# Designing a minibinder for a CopG family protein

The target is a CopG family ribbon-helix-helix protein from Betaproteobacteria: MGNMVLTPVYLEPEQKKALAKKAKASGKSVSELLREAVDAKISGAKPHEVEQLDAASKRAMTEIDAMIDALKTNSSEHRKFLRALEAARTQHA

The starting binder has 75 residues: SEEQMKEILDFAERLEKAIKKGPEQFKKLGPAIKRLKKAVKDFMEDVKGSDGSESLVKLLEKIIKVLERIIKILE

Co-folded model of the target and the binder:
């Protein structure tokens, strides 16, 4: 038993056609698909593909920060190496 | 190390492919990608004056080009 409330909405013809096709393909009603979309919007849940891209974006941020740190470490080690070479040349002179 | 820079190049190329699939999901990365590009350029300038650095410099230039393409996509 539902505690659903009737809410009239206007859809573009293309939207209505696309929903009908998706309902048939998935075995769900148009109403069920709409409720799922509204739930996702309210909760902030996203379609699976967009969710994967969002996760990739968050991982990328962490990876970028780590890579910047690695580059700074490489720069520091390179400068240390050059200083050591100069010290060795001075001792041989 | 050169191996670490190859890993960065691989990451940048994979990131470009992901961004092309859905640029909106990656727009917040713009500033971070600019910071990464600066860090790569700074390291490249540090190593340019060293003997035997040609292959490393070429690798770093490739990374910069990929990051520039990404920045352009996200503009």
């Amino acid at each position: 038993m539902g505690n659903m409330v009737l809410t009239p909405v206007y859809l573009e013809p293309e939207q209505k056609k696309a929903l009908a096709k998706k309902a048939k393909a998935s075995g769900k009603s148009v109403s069920e698909l709409l409720r799922e979309a509204v739930d996702a919007k309210i909760s902030g849940a996203k379609p699976h593909e967009v969710e994967q891209l969002d996760a990739a974006s968050k991982r990328a941020m962490t990876e970028i920060d780590a890579m910047i740190d690695a580059l700074k470490t490489n720069s520091s080690e390179h400068r240390k190496f050059l200083r050591a070479l100069e010290a060795a040349r001075t001792q041989h002179a | 190390s050169e191996e670490q820079m190859k890993e960065i190049l691989d990451f940048a190329e994979r990131l470009e492919k992901a961004i092309k699939k859905g640029p909106e999901q990656f727009k917040k990365l713009g500033p971070a990608i600019k910071r990464l590009k600066k860090a790569v350029k700074d390291f490249m300038e540090d190593v340019k004056g060293s003997d035997g650095s040609e292959s490393l410099v070429k690798l770093l230039e490739k990374i910069i080009k990929v990051l520039e393409r990404i920045i352009k996509i996200l503009e």

The site is a helical stretch of the target from E49 to L82, faced by the binder's first two helices. Every structure and outcome here is a computational prediction, not an assay result. All edits are to the binder, and each candidate is built on and compared with the best design so far.

## Around target L71 and N74

Problem: With M to L at position 5, V to Y at 40 and D to Q at 46, is the candidate a poorer binder?

Solution: Yes, it is predicted to be far poorer, with no reliable pose. Binder M5 and V40 originally touch target L71, where tyrosine may be too bulky. Glutamine also lacks the charge that pairs binder D46 with target R79.

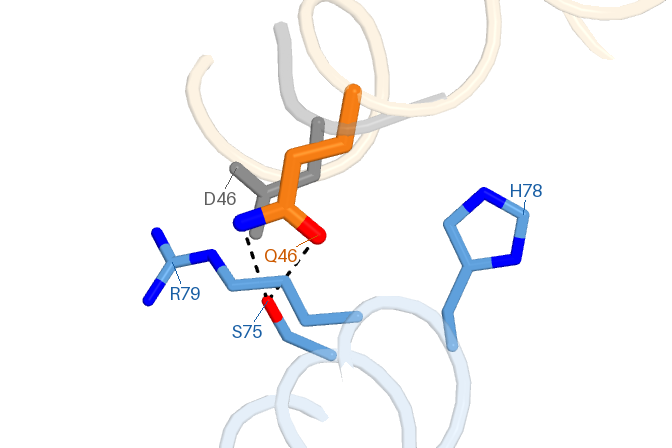
D to Q at 46 beside target S75, H78 and R79, with old side chains gray, new ones orange and target residues blue. Here and below, any dashes link polar atoms that lie close in one sampled model; the text follows the consensus of the predictions, so the two can differ.

Problem: Do S to T at position 1, K to I at 21 and L to I at 36 make the binder stickier?

Solution: No, it is modelled as much less sticky and cannot be placed confidently. Binder S1 starts with a backbone hydrogen bond to target N74, while K21 grazes target L53. Binder L36 rests on target I64, M67 and I68, which isoleucine's earlier branching may fit badly.

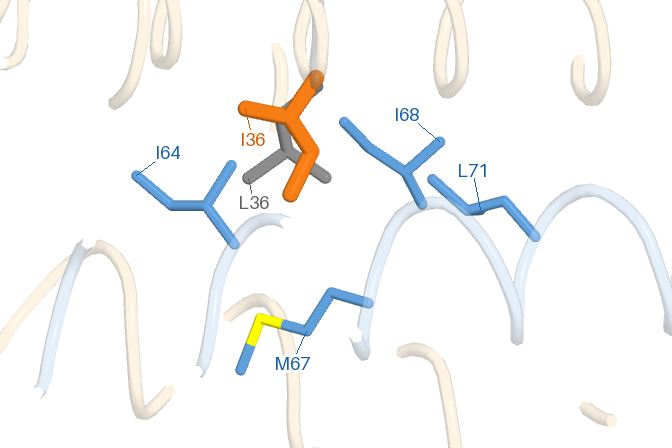
L to I at 36 with target I64, M67, I68 and L71.

Problem: My colleague thinks F to W at position 43, D to N at 46 and V to A at 47 weaken binding. Is that so?

Solution: Yes, the prediction agrees. Binder W43 gains a hydrogen bond to target N74, but neutral N46 loses the bonds to target H78 and R79, and short A47 leaves H78. These losses may outweigh the gain.

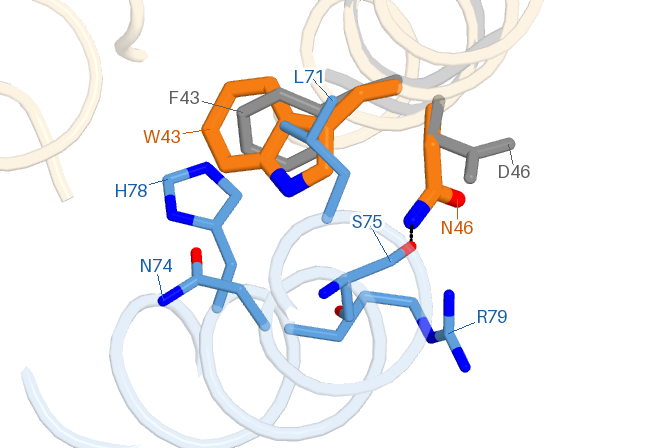
F to W at 43 and D to N at 46 near target L71, N74, S75, H78 and R79, with the old binder overlaid on the new pose.

## The start of binder helix 2

Problem: How do K to P at position 28, L to E at 29 and L to K at 36 look for binding?

Solution: Very poor in the model, which finds no dependable pose. Proline can disrupt helix 2, and charges replace the leucines covering target M61, I64, M67 and I68. Any of these could be responsible.

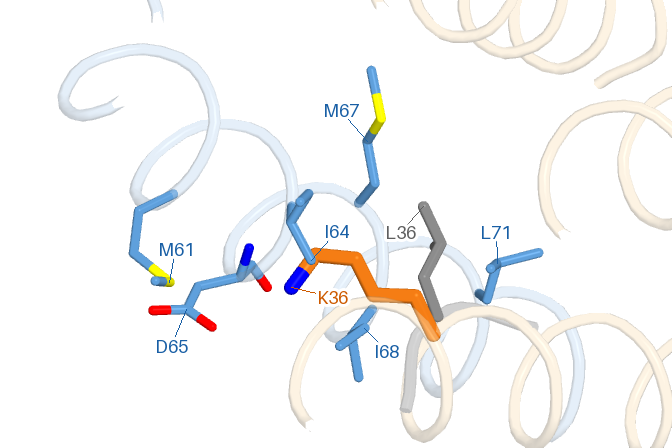
L to K at 36, overlaid on the earlier pose, near target M61, I64, M67 and I68.

Problem: Which way do K to A at position 21, G to S at 22 and Q to W at 25 move binding?

Solution: Sharply downward, by prediction, leaving the pose uncertain. Binder Q25 originally lies against target V50 and L53, where tryptophan may crowd. Serine may also restrict the loop at 22.

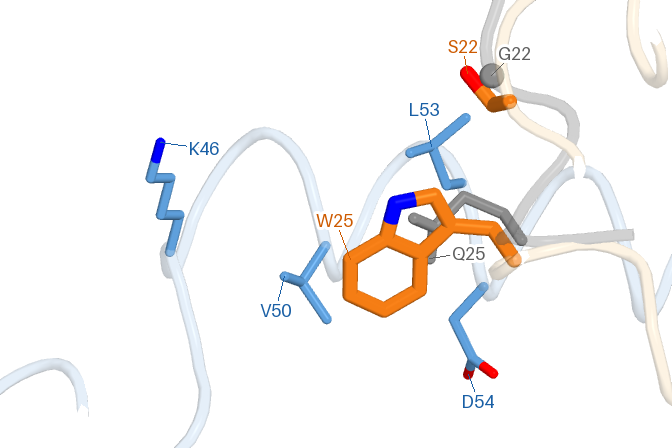
Q to W at 25 and G to S at 22 with target K46, V50, L53 and D54.

Problem: Are K to R at position 28, I to V at 33 and S to L at 53 harmful or helpful?

Solution: Helpful, as computed, and all three carry forward. Binder positions 28 and 33 still only brush target M61 and I64, and the new leucine just reaches target H78. Such faint contacts do not explain the gain.

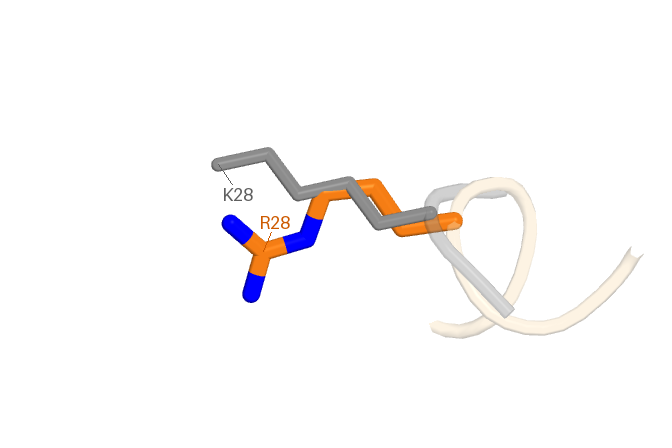
K to R at 28, with no target residue close enough to draw.

Problem: Is a candidate with Q to E at position 25, L to K at 29 and A to I at 32 a poorer binder?

Solution: Yes, far poorer in the prediction, with no trustworthy pose. Lysine replaces the leucine on target M61, glutamate may be repelled by target D54, and isoleucine may crowd target I64.

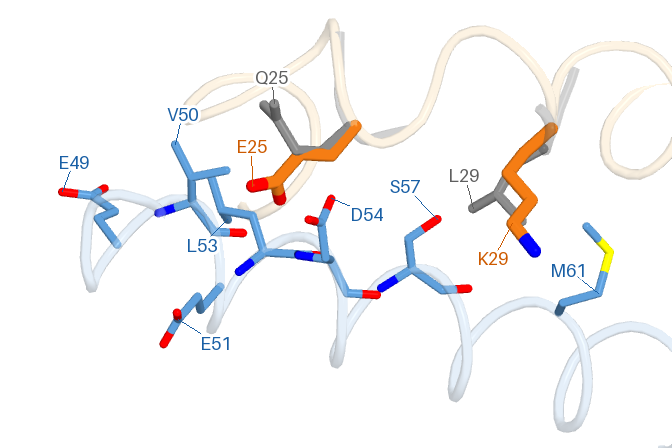
Q to E at 25 and L to K at 29, overlaid on the earlier pose, near target V50, L53, D54, S57 and M61.

Problem: Do F to N at position 26, A to L at 32 and L to A at 36 make the binder stickier?

Solution: No, it is expected to be much less sticky, and its placement is unresolved. Asparagine removes the ring lying on target L53, A56 and S57. Alanine at 36 probably leaves a gap that leucine at 32 cannot fill.

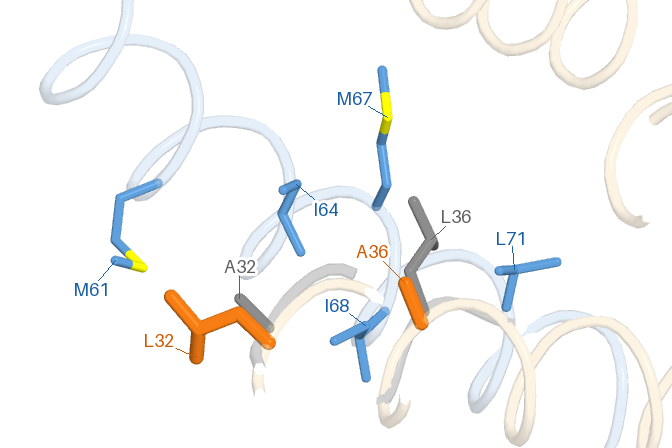
L to A at 36 and A to L at 32, overlaid on the earlier pose, near target M61, I64, M67, I68 and L71.

Problem: My colleague expects weaker binding from Q to Y at position 25, F to W at 26 and L to S at 53. Do you agree?

Solution: Yes, modelled binding falls. Binder Y25 loses the backbone hydrogen bond to target S57, W26 leaves target L53, and S53 no longer reaches target H78. A new salt bridge from binder R28 to target D54 apparently does not compensate.

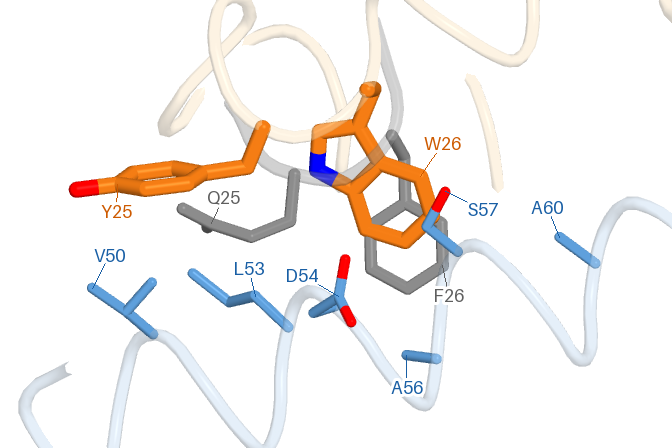
F to W at 26 and Q to Y at 25 near target V50, L53, A56 and S57.

## The central patch and target H78 and R79

Problem: How do I to M at position 8, L to M at 36 and V to A at 40 look for binding?

Solution: Promising: predicted binding improves, and all three are kept. Each retains its target partners: M67 and L71 for position 8; I64, M67 and I68 for 36; L71 for 40. Binder L29 gains target I64, though some other contacts lapse. Flexible methionines may fit this greasy patch more closely.

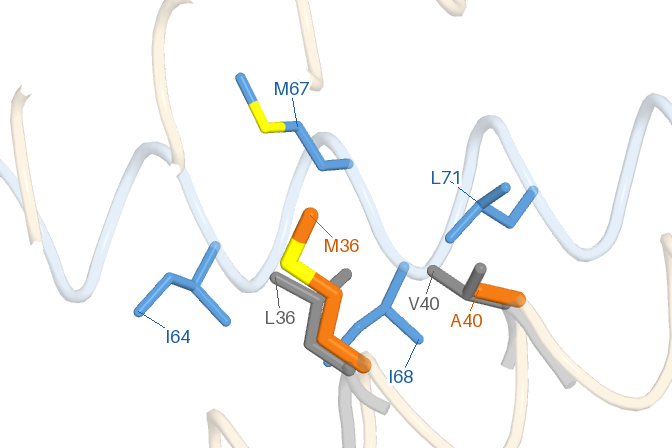
L to M at 36 and V to A at 40 with target I64, M67, I68 and L71.

Problem: In what direction do F to V at position 11, F to S at 43 and D to T at 46 move binding?

Solution: Steeply downward in the model. Binder F11 spans target A60, E63, I64 and M67, but valine reaches only M67. Binder S43 merely skims the target, and T46 touches target R79 without a salt bridge. Losing two rings plausibly uncovers too much surface.

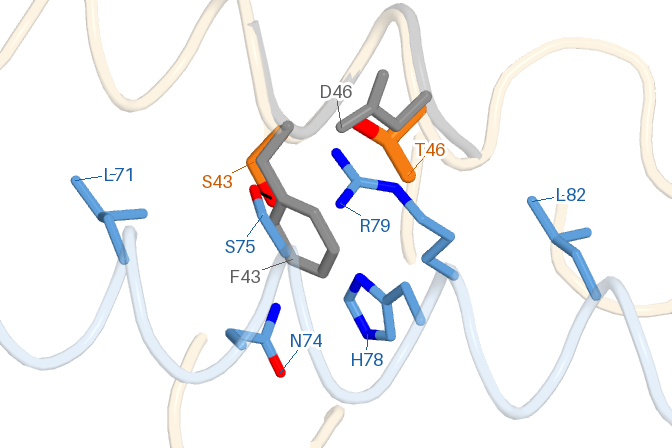
D to T at 46 and F to S at 43 near target L71, N74, S75, H78 and R79, with the old binder overlaid on the new pose.

Problem: Are G to H at position 22, D to T at 46 and S to T at 50 harmful or helpful?

Solution: Helpful, by prediction, and all three carry forward. Binder H22 settles against target L53. Both threonines nestle against target H78, with T46 hydrogen-bonding to R79 and T50 to H78. Binder D42 takes over the salt bridge to target R79, so aspartate at 46 appears dispensable.

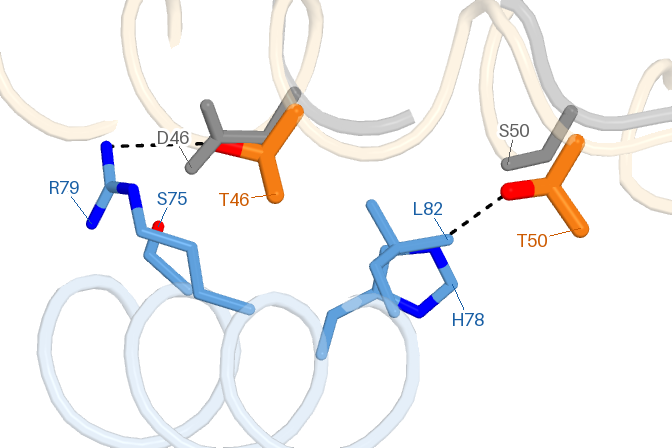
D to T at 46 and S to T at 50 with target S75, H78, R79 and L82.

Problem: With K to R at position 27, T to D at 46 and T to D at 50, is the candidate a poorer binder?

Solution: Yes, computed binding is poorer. Binder position 27 stays clear of the target. Binder D46 reclaims target R79 as D42 lets go, while D50 scarcely reaches target H78. This suggests that the histidine favors threonine's mix of methyl and hydroxyl.

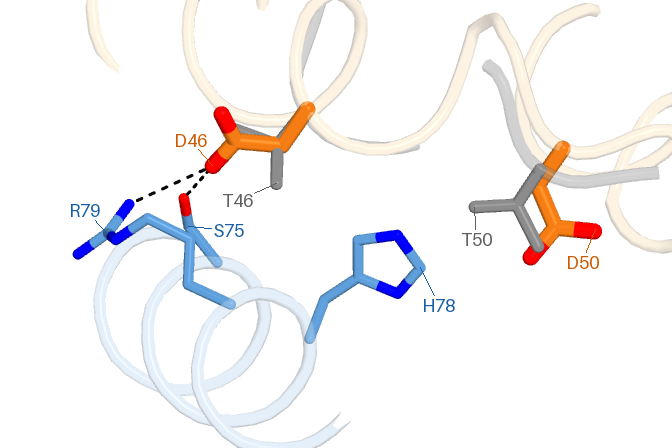
T to D at 46 and 50 near target S75, H78 and R79, with the old binder overlaid on the new pose.

## Along the hydrophobic face

Problem: Do F to M at position 26, A to E at 39 and V to S at 47 make the binder stickier?

Solution: No, predicted stickiness drops greatly, and no convincing pose emerges. Glutamate puts a charge where alanine meets target L71, probably a costly burial. The ring on target A56 and S57 and the valine on target H78 also go.

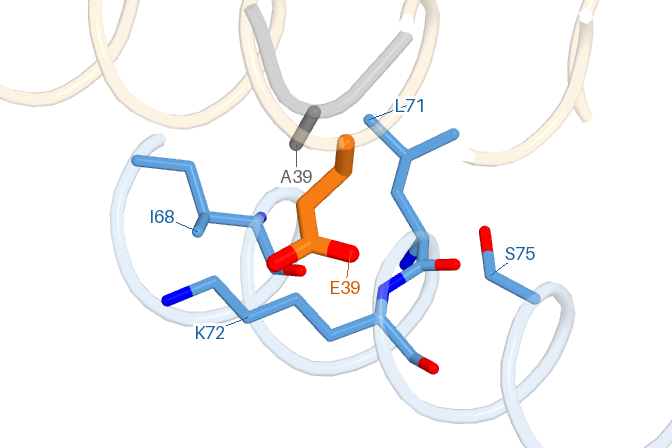
A to E at 39, overlaid on the earlier pose, with target I68, L71, K72 and S75.

Problem: My colleague suspects that F to L at position 11, R to S at 28 and R to A at 35 weaken binding. What is your opinion?

Solution: The model sides with your colleague. Binder S28 stays peripheral, A35 loses the salt bridge to target D65, and L11 makes no lasting contact. Binder S1, Q4 and M5 also release the target, suggesting that helix 1 lifts away.

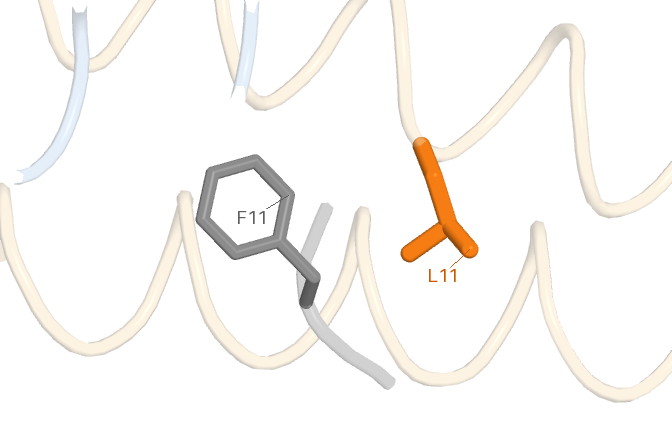
F to L at 11, with the old binder overlaid on the new pose and no target residue close enough to draw.

Problem: How do H to M at position 22, R to E at 28 and M to W at 36 look for binding?

Solution: Very poor: modelled binding deteriorates greatly. All three positions keep their partners, but binder F11 loses target A60 and I64, and F26 loses target A56. Bulky tryptophan may wedge the helices apart.

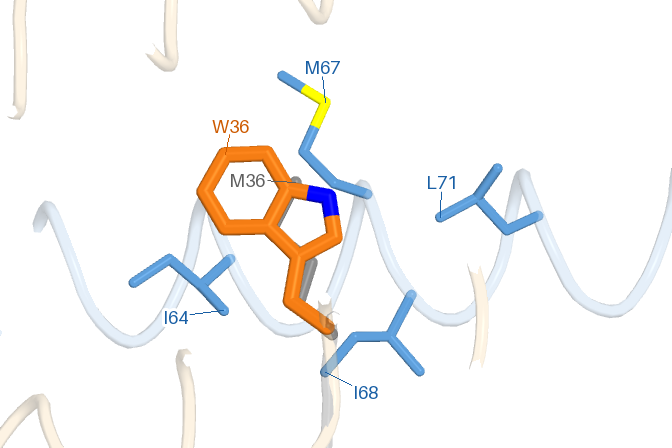
M to W at 36 with target I64, M67, I68 and L71.

## The whole interface

The best design combines the edits kept at positions 8, 22, 28, 33, 36, 40, 46, 50 and 53. It has a confident modelled interface and is predicted to bind far better than the start: SEEQMKEMLDFAERLEKAIKKHPEQFKRLGPAVKRMKKAAKDFMETVKGTDGLESLVKLLEKIIKVLERIIKILE

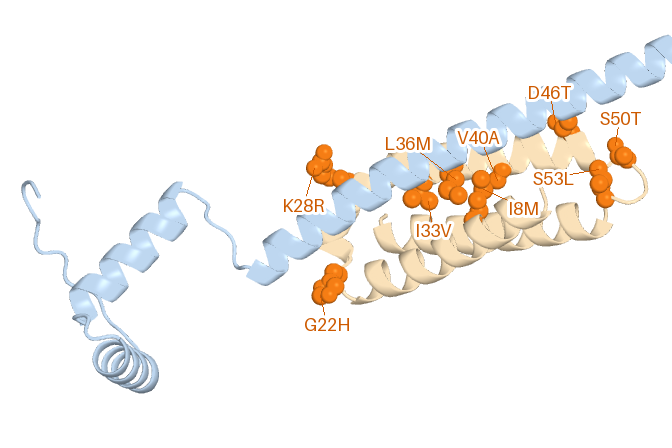
The final complex, with the target pale blue, the binder pale orange and changed side chains as orange spheres.

Because edits come in groups, preferences at single positions are inferences. The predictions favor a hydrophobic binder face over target M61, I64, M67, I68 and L71: methionine at 8 and 36, leucine at 29, and small alanines at 32, 39 and 40. Phenylalanines at 11, 26 and 43 extend that cover.

At the edges, they favor binder H22 and Q25 by target L53, R35 paired with target D65, and D42 with target R79. Binder T46, V47 and T50 suit target H78. They argue against charges on the hydrophobic face, tryptophan at 36, proline in helix 2, and shrinking the phenylalanines.